The target is a secretion system C-terminal sorting domain-containing protein from Cytophagales bacterium, and the binder is an antibody Fv whose residues carry the prefix H: for the heavy chain and L: for the light chain, numbered sequentially along each chain as shown.

Target sequence: METTAQPPASQISGIEVTNTIESGLRIFPNPAKSLLTINMNIPSISQARISLHDMLGNELELFSENTTGSFDKTFDINSLRSGIYFVRINYNSGKNTIVKKIIVQ

Starting binder sequence: VH: EVQLQQSGAEIVRSGASVKLSCAASGFTLTDFNIHWVKQRPEQGLEWIGWILAYDGFAAYAPKFQGKATMTADTSSNTAYLQLSRLTSEDTAVYFCNGRNRNIGAKPENYWGQGTTLTVSS VL: DVLMTQTPLSLPVSLGDQASISCRSSQSLSLDDGNTYLEWYLQKPGQSPKLLIYKVSNRLSGVPDRFSGSGSGTDFTLKISRVEAEDLGVYYCFQYAQLPLTFGGGTKLEIK

Structure prediction before any mutation:
Amino acid sequence: METTAQPPASQISGIEVTNTIESGLRIFPNPAKSLLTINMNIPSISQARISLHDMLGNELELFSENTTGSFDKTFDINSLRSGIYFVRINYNSGKNTIVKKIIVQ
Amino acid sequence: EVQLQQSGAEIVRSGASVKLSCAASGFTLTDFNIHWVKQRPEQGLEWIGWILAYDGFAAYAPKFQGKATMTADTSSNTAYLQLSRLTSEDTAVYFCNGRNRNIGAKPENYWGQGTTLTVSS
Amino acid sequence: DVLMTQTPLSLPVSLGDQASISCRSSQSLSLDDGNTYLEWYLQKPGQSPKLLIYKVSNRLSGVPDRFSGSGSGTDFTLKISRVEAEDLGVYYCFQYAQLPLTFGGGTKLEIK
Repeated sequence: METTAQPPASQISGIEVTNTIESGLRIFPNPAKSLLTINMNIPSISQARISLHDMLGNELELFSENTTGSFDKTFDINSLRSGIYFVRINYNSGKNTIVKKIIVQ
Repeated sequence: EVQLQQSGAEIVRSGASVKLSCAASGFTLTDFNIHWVKQRPEQGLEWIGWILAYDGFAAYAPKFQGKATMTADTSSNTAYLQLSRLTSEDTAVYFCNGRNRNIGAKPENYWGQGTTLTVSS
Repeated sequence: DVLMTQTPLSLPVSLGDQASISCRSSQSLSLDDGNTYLEWYLQKPGQSPKLLIYKVSNRLSGVPDRFSGSGSGTDFTLKISRVEAEDLGVYYCFQYAQLPLTFGGGTKLEIK
């Protein structure tokens, strides 16, 4: 049974795919326990920033570096309590933002 | 001393807009997540939303989408709540509430003193 | 939306009495991990709310030990073992298990 949290209202929801970038995004496993893998293609070199947010909006930064091309990284999330989180991916100098719900166990 | 100082009381005509401020002192606004809360005497406390002052990432309660806009100005260390198309139902006290930005940090919970907004016909 | 229902709406007491305030949520505030996302606030007359209890039962630093919180699932209780004048005001429960975040309707603790 799918449980949905409403996405944040700040124009971040509705980041639907451009043809190539969004269709390549994979975030797994979901639910996640100790590790979270993000796989995507970043079309041009830019600062990419990836963070997790809880329901209060509190943040854990996972990644912040200039990068491009095939992106495939696994992050240690053992420090997170179980719960619903938003994964936020910001790239292309902030022009592209993707927000996805995950569950951490 | 950590403080959230809110702007003074406002009386504004129905249909207009208003921008309320919440200035931080004793800490850097970008270290906090700022929540806004509405209080009408007969209806208690109502959560409007939160904004991460660092980069403007925000969430809104559905009933305030389109009504409220939260922003933050890191250079002035001040968060703002703009309310549009005011009606008598917007007459309330509005609070800002600062919480520690980081997951896993000790709970910090600071409140501004509130701003009274009165919407006149 | 998670509806938070507090009872009673008004609780008249004498100083020194024990007080008990109930909060019921329309959905469980406990996630599969065993964590429960409920806070208690006190708003004294003319003041902003102040956090007393987080995660059901944890007192914030500086909150007297006469305050205790308990409960799980959908049913939560705040108890004050010996009411003092400084405890008077309106108590709110608050859930942060899911968006939108929601408060209870309030319970006014007042002198008989």

All structures here are computed models, and whether each substitution strengthens or weakens binding is likewise a computational prediction that no measurement has confirmed.

Were the binder to take on H:Arg99Phe + L:Tyr96Met, the predicted result would be a loss of binding relative to the starting design, which therefore remains the current lead. Both residues lie in third CDR loops, and in the lead both pack against target Leu56. With the pair in place, the model no longer gives a dependable position for either new side chain. Phenylalanine and methionine are themselves nonpolar, so a simple mismatch with leucine does not account for the result. Because the substitutions arrive together, the loss cannot be assigned to one or the other.

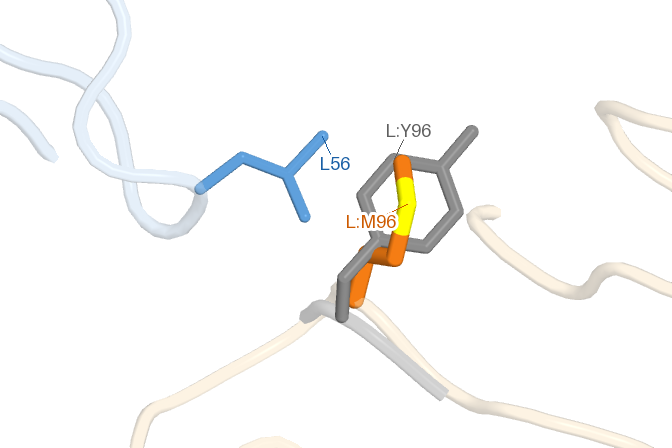
L:Tyr96Met laid onto the earlier design's pose, with the old side chain in gray, the new one in orange and target Leu56 in blue. Only one of the repeated predictions is pictured each time, with dashes for its possible hydrogen bonds; the text counts only contacts that most of the models share.

For L:Leu31Ile, in CDR-L1, the predicted outcome is a large gain of affinity, and the substitution is carried forward into a new lead. The leucine of the starting design packs on target Gly83. The isoleucine keeps that contact and also reaches target Ser82, while nearby L:Asn35 gains a hydrogen bond to Ser82. The two side chains are equally greasy and differ only in where they branch, so the benefit may come from a slightly better fit of shape, although so large a predicted effect is more than these contacts readily explain.

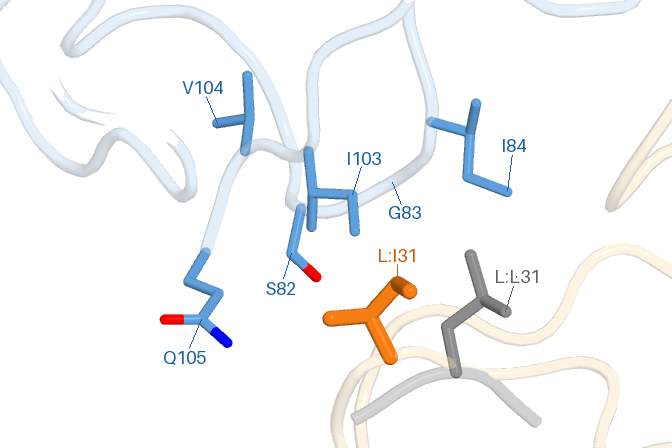
L:Leu31Ile beside target residues Ser82, Gly83, Ile84, Ile103, Val104 and Gln105.

H:Asn102His likely makes the binder, relative to the current lead, a tighter one; this is a prediction of plain rather than large size, and the histidine is retained in the new lead. Position 102 sits in CDR-H3, where the asparagine makes only slight contact with target Asn58 and Glu59. The histidine does no more. What changes lies around it: H:Asn33 gains a hydrogen bond to target Asn58, the backbone of H:Asn100 gains another to the same residue, and H:Ala58 pairs backbone to backbone with target Ser13. The gain thus appears to be indirect, and the contacts do not show how the histidine brings it about.

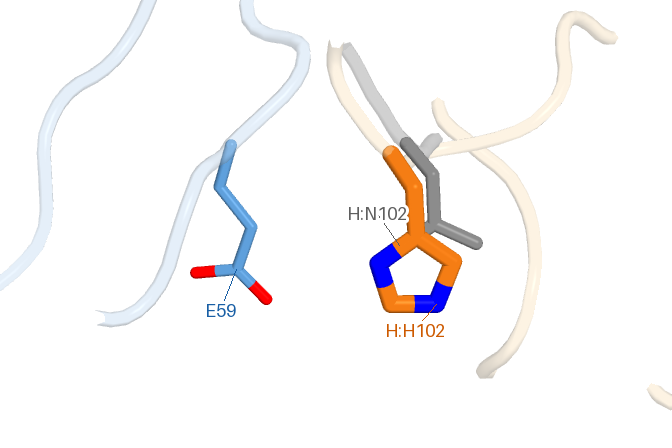
H:Asn102His beside target Glu59.

The candidate with H:Trp50Leu + L:Asn35Thr is thought to be far less able to bind the target than the current lead, which stays as it was. H:Trp50, in CDR-H2, packs on target Leu56 and Gly57, and its side chain hydrogen-bonds to the backbone of target Met55. Leucine preserves the packing but has no polar group with which to make the hydrogen bond. L:Asn35, in CDR-L1, hydrogen-bonds to target Arg81 and Ser82 and packs on Arg81; threonine keeps only the packing. H:Tyr54 gains hydrogen bonds to target Arg49 and Arg88, but these evidently do not compensate in the prediction. Lost polar contacts are a reasonable explanation, though the pair does not reveal which position matters more.

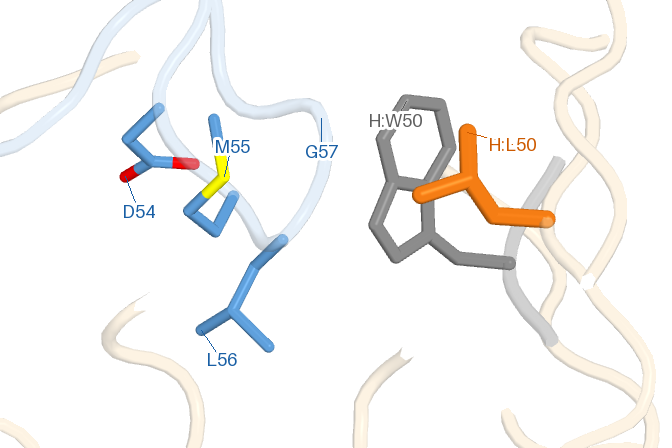
H:Trp50Leu beside target residues Asp54, Met55, Leu56 and Gly57.

Binding-wise, the H:Arg101Asn + H:Ile103Glu variant is predicted to be severely impaired, and neither substitution is kept. Both positions belong to CDR-H3. In the current lead, H:Arg101 forms a salt bridge with target Glu59, and H:Ile103 packs into a broad patch that includes target His53, Asp54, Leu60, Leu80 and Tyr85. Each also pairs through its backbone with Glu59. Neither replacement settles into a reliable modelled position. The likely difficulty is charge: the pair removes a positive group facing Glu59 and introduces a negative one close to both Glu59 and Asp54. The two effects cannot be separated here.

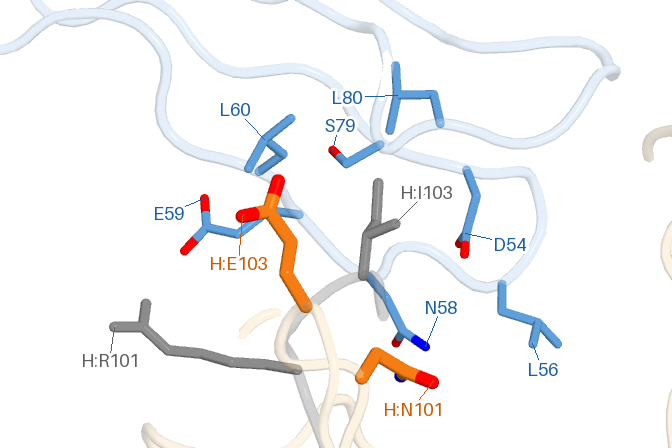
H:Arg101Asn and H:Ile103Glu laid onto the earlier design's pose, with target residues Asp54, Leu56, Asn58, Glu59, Leu60, Ser79 and Leu80.

Were the binder to take on H:Phe57Tyr, the predicted result would be a large loss of binding, and the phenylalanine stays in the lead. This CDR-H2 residue packs on target Ile12, Ile15, His53, Arg88 and Val99. The tyrosine still touches His53, Arg88 and Val99 but gives up both isoleucines, and the modelled pose of the whole binder shifts. Hydrogen bonds from H:Asn33 and H:Asn100 to target Asn58 disappear, as does the backbone pairing of H:Ala58 with Ser13. Tyrosine is phenylalanine with an added hydroxyl, so the probable cause is a polar group poorly accommodated in a largely nonpolar pocket.

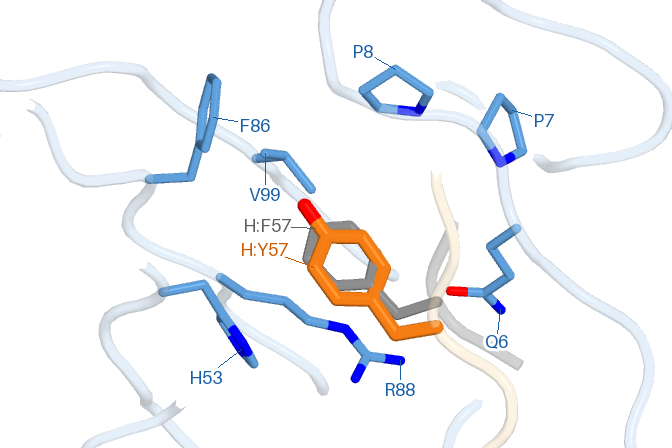
H:Phe57Tyr beside target residues Gln6, Pro7, Pro8, His53, Phe86, Arg88 and Val99.

For H:Arg101His, the predicted outcome is a large loss of affinity, and the current lead is unchanged. The arginine offers target Glu59 both a salt bridge and a backbone hydrogen bond, while lying uncomfortably near the like-charged target Arg49. Histidine retains the backbone pairing alone. Hydrogen bonds from H:Asn33 and H:Asn100 to target Asn58 are also lost, together with the packing of H:Ile103 on Asp54. Histidine is mostly uncharged at neutral pH, so the missing positive charge opposite Glu59 is the likeliest reason, and relief from Arg49 does not appear to repay it.

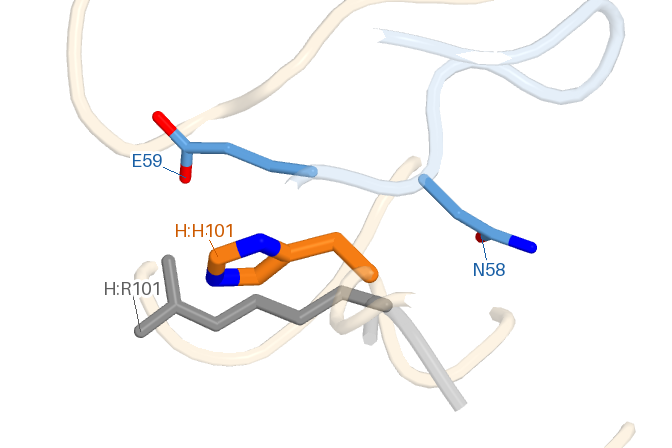
H:Arg101His beside target residues Asn58 and Glu59.

L:Tyr96Arg likely makes the binder, relative to the current lead, a much looser one, so the tyrosine remains in CDR-L3. There it packs on target Leu56. The arginine finds no dependable place in the model. A charged side chain is a poor partner for leucine, which may be why the substitution is predicted to cost so much.

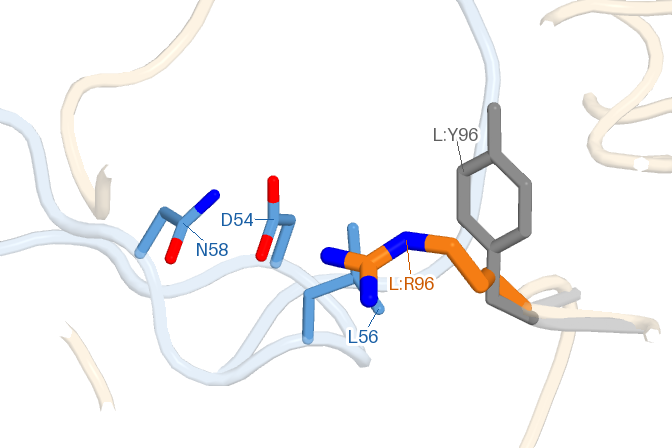
L:Tyr96Arg laid onto the earlier design's pose, with target residues Asp54, Leu56 and Asn58.

The H:Phe57Ser + L:Asp32Glu variant is thought to leave the binder far less able to bind the target, and the lead carries on without either substitution. H:Phe57 fills the patch formed by target Ile12, Ile15, His53, Arg88 and Val99, whereas L:Asp32, in CDR-L1, only grazes target Gln105. Neither new residue is placed with confidence. Serine is small and polar and cannot replace the phenylalanine's broad nonpolar surface, which plausibly accounts for much of the loss, but the glutamate's share remains unknown.

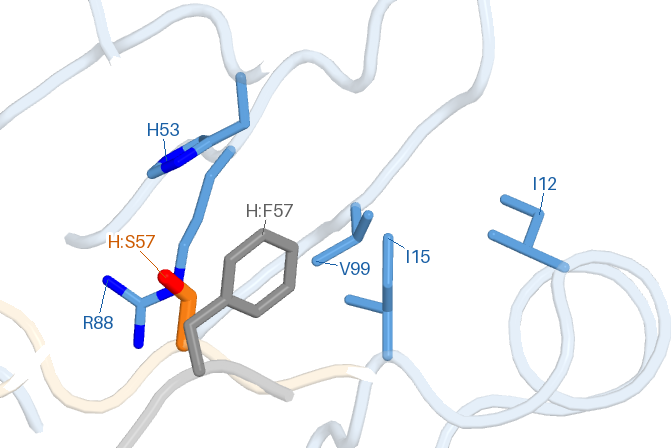
H:Phe57Ser beside target residues Ile12, Ile15, His53, Arg88 and Val99.

Binding-wise, the H:Phe57Leu variant is also predicted to be greatly impaired, and the current lead keeps its phenylalanine. The same patch of Ile12, Ile15, His53, Arg88 and Val99 is at stake, and the model cannot place the leucine reliably against it. Leucine is nonpolar, so greasiness alone seems insufficient here; what it lacks is the flat aromatic ring, which is probably what the position needs.

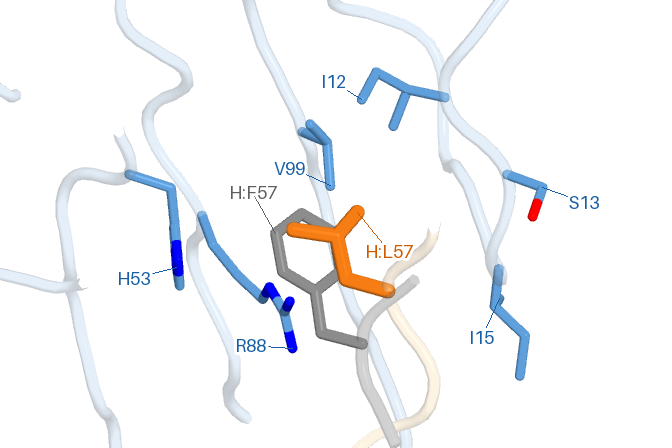
H:Phe57Leu beside target residues Ile12, Ser13, Ile15, His53, Arg88 and Val99.

Were the binder to take on L:Asp32Gly, the predicted result would be a large loss of binding, and the aspartate is retained. Its direct contact with target Gln105 is slight, and the glycine makes no lasting contact at all. More is lost at a distance: the hydrogen bonds from H:Asn33 and H:Asn100 to target Asn58, and that from L:Asn35 to target Arg81. H:Leu52 gains packing on Glu59. Glycine makes a backbone more flexible, so a less ordered CDR-L1 is one possible cause, but the direct contacts do not explain a loss of this size.

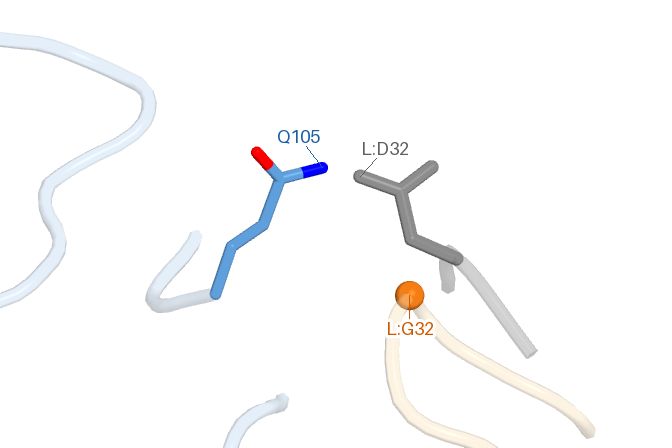
L:Asp32Gly beside target Gln105.

For H:Arg101Gln, the predicted outcome is a large loss of affinity, and the arginine remains in the lead. Glutamine keeps the backbone hydrogen bond with target Glu59 but forfeits the salt bridge. On the light chain, L:Asn35 loses its hydrogen bonds to target Arg81 and Ser82 along with its packing on Arg81, while L:Asp33 begins to pack on Ser82. Glutamine is polar and fairly long but carries no charge, which suggests that polarity without a positive charge does not satisfy Glu59.

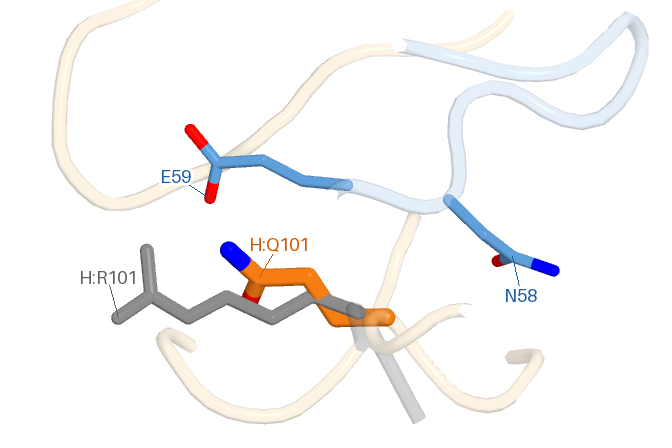
H:Arg101Gln beside target residues Asn58 and Glu59.

L:Leu101Tyr likely makes the binder much looser than the current lead, which is left as it stands. The leucine, in CDR-L3, packs on target Met55, one nonpolar side chain against another. The tyrosine has no trustworthy position in the model. It is bulkier and carries a hydroxyl, so it may simply be too large for the space the leucine occupies.

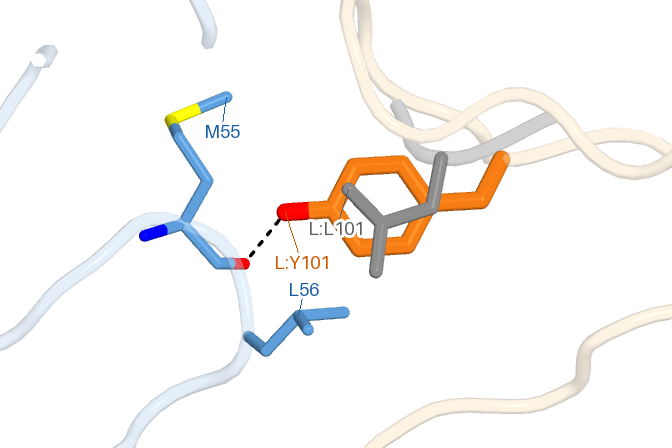
L:Leu101Tyr beside target residues Met55 and Leu56.

The H:Asn33Val + L:Tyr37Met variant is thought to leave the binder better able to bind the target, a plain predicted gain, and both substitutions pass into a new lead. H:Asn33, in CDR-H1, hydrogen-bonds to target Asn58 and to the backbone of Leu56 and Gly57, and packs on Gly57; valine keeps only the packing. L:Tyr37, in CDR-L1, hydrogen-bonds to the backbone of Ser82 and packs on that residue, whereas methionine merely brushes Ser82 and Gly83. Elsewhere L:Asp33 gains a hydrogen bond to Ser82, L:Asn35 gains one to the Ser82 backbone but loses that to Arg81, and L:Phe94 comes to pack on Leu56. The new light-chain contacts may offset what is given up, but the pair does not show which substitution helps.

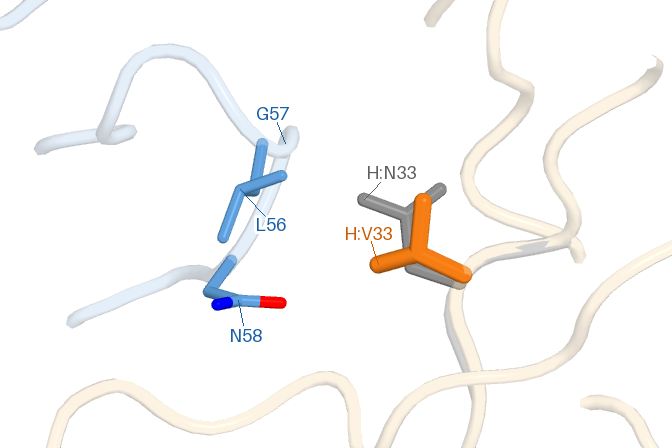
H:Asn33Val beside target residues Leu56, Gly57 and Asn58.

Binding-wise, the L:Ile31Leu variant is predicted to be essentially unchanged, and the isoleucine is kept. In the current lead it packs on target Gly83 and Ile103; leucine exchanges Ile103 for Ser82 and holds on to Gly83. The two side chains are equal in size and equally nonpolar, which fits a neutral result. The large advantage predicted for isoleucine in the starting design does not reappear in this altered setting, a reminder that the value of a residue can depend on its surroundings.

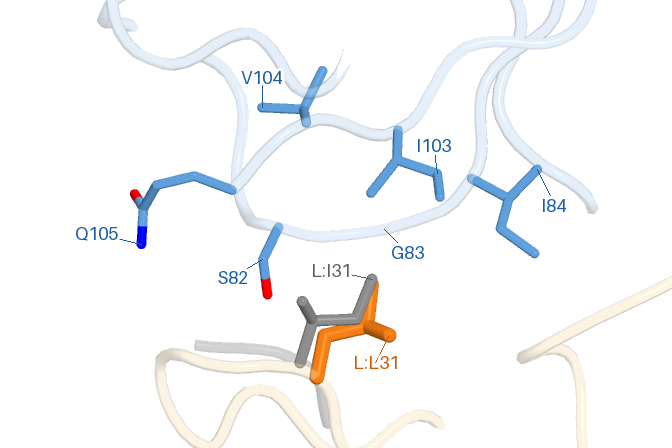
L:Ile31Leu beside target residues Ser82, Gly83, Ile84, Ile103, Val104 and Gln105.

Were the binder to take on L:Ile31Val, the predicted result would be about the same binding, and the lead again stands. Valine packs on target Gly83 and Ile103 just as isoleucine does. It is slightly smaller but equally nonpolar, and the position seems to tolerate that difference.

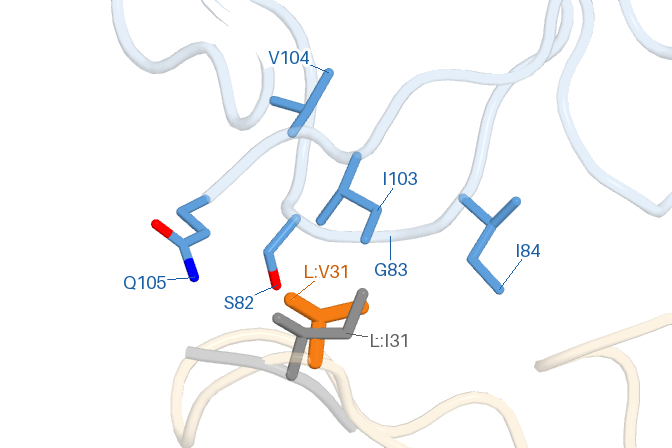
L:Ile31Val beside target residues Ser82, Gly83, Ile84, Ile103, Val104 and Gln105.

For H:Ile103Leu, the predicted outcome is essentially no change in affinity, and the isoleucine is retained. Leucine packs on the same target residues, Asp54, Asn58, Glu59, Leu60, Leu80 and Tyr85, and preserves the backbone pairing with Glu59. Since the two side chains have the same size and nonpolar character, the equivalence is unsurprising.

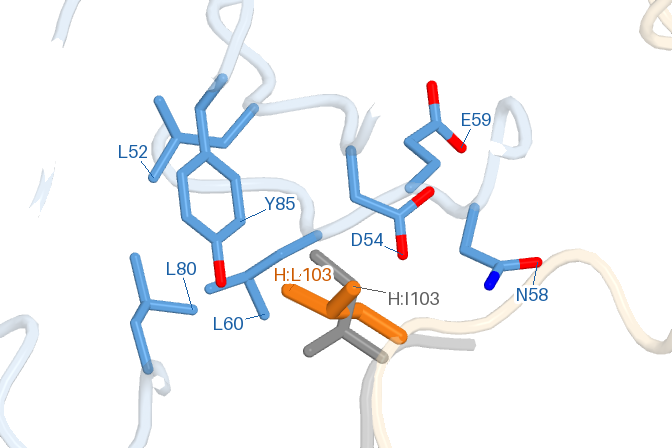
H:Ile103Leu beside target residues Leu52, Asp54, Asn58, Glu59, Leu60, Leu80 and Tyr85.

The best design overall is therefore the lead that carries H:Asn33Val, H:Asn102His, L:Leu31Ile and L:Tyr37Met, and it is predicted to bind far better than the starting design.

Final binder sequence: VH: EVQLQQSGAEIVRSGASVKLSCAASGFTLTDFVIHWVKQRPEQGLEWIGWILAYDGFAAYAPKFQGKATMTADTSSNTAYLQLSRLTSEDTAVYFCNGRNRHIGAKPENYWGQGTTLTVSS VL: DVLMTQTPLSLPVSLGDQASISCRSSQSLSIDDGNTMLEWYLQKPGQSPKLLIYKVSNRLSGVPDRFSGSGSGTDFTLKISRVEAEDLGVYYCFQYAQLPLTFGGGTKLEIK

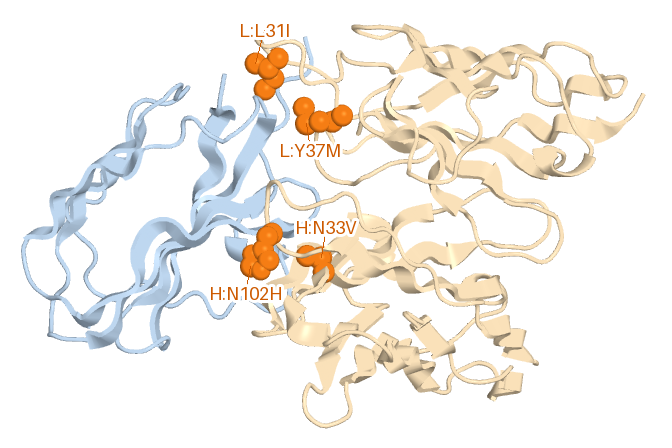
The whole final complex, with the target in pale blue, the binder in pale orange and the side chains that differ from the start as orange spheres.

Taken together, the predictions favor a binder that meets this target with a few nonpolar anchors and a well-placed positive charge. At H:57 they favor phenylalanine against the patch around target Ile12, His53, Arg88 and Val99: tyrosine and leucine each fare far worse, and serine does so in company with another change. At H:101 they favor arginine, whose charge answers target Glu59; histidine and glutamine keep the backbone hydrogen bond yet lose heavily. At H:103 isoleucine and leucine serve equally well, and a negative charge is best avoided, although glutamate was tried only alongside a change at H:101.

On the light chain, position 31 calls for a medium-sized aliphatic residue near target Gly83, with isoleucine, leucine and valine equivalent in the latest setting. Tyrosine at L:96 and leucine at L:101 suit the nonpolar surface of target Leu56 and Met55, where arginine and tyrosine, respectively, are predicted to do badly. Aspartate at L:32 is worth keeping over glycine, even though its contacts do not say why. H:Trp50 and L:Asn35 also look worth preserving, with less certainty, because they were altered only together. Finally, the valine at H:33 and methionine at L:37 suggest that losing individual hydrogen bonds can be tolerated when the rest of the interface adjusts, but as a pair they leave open which of them matters.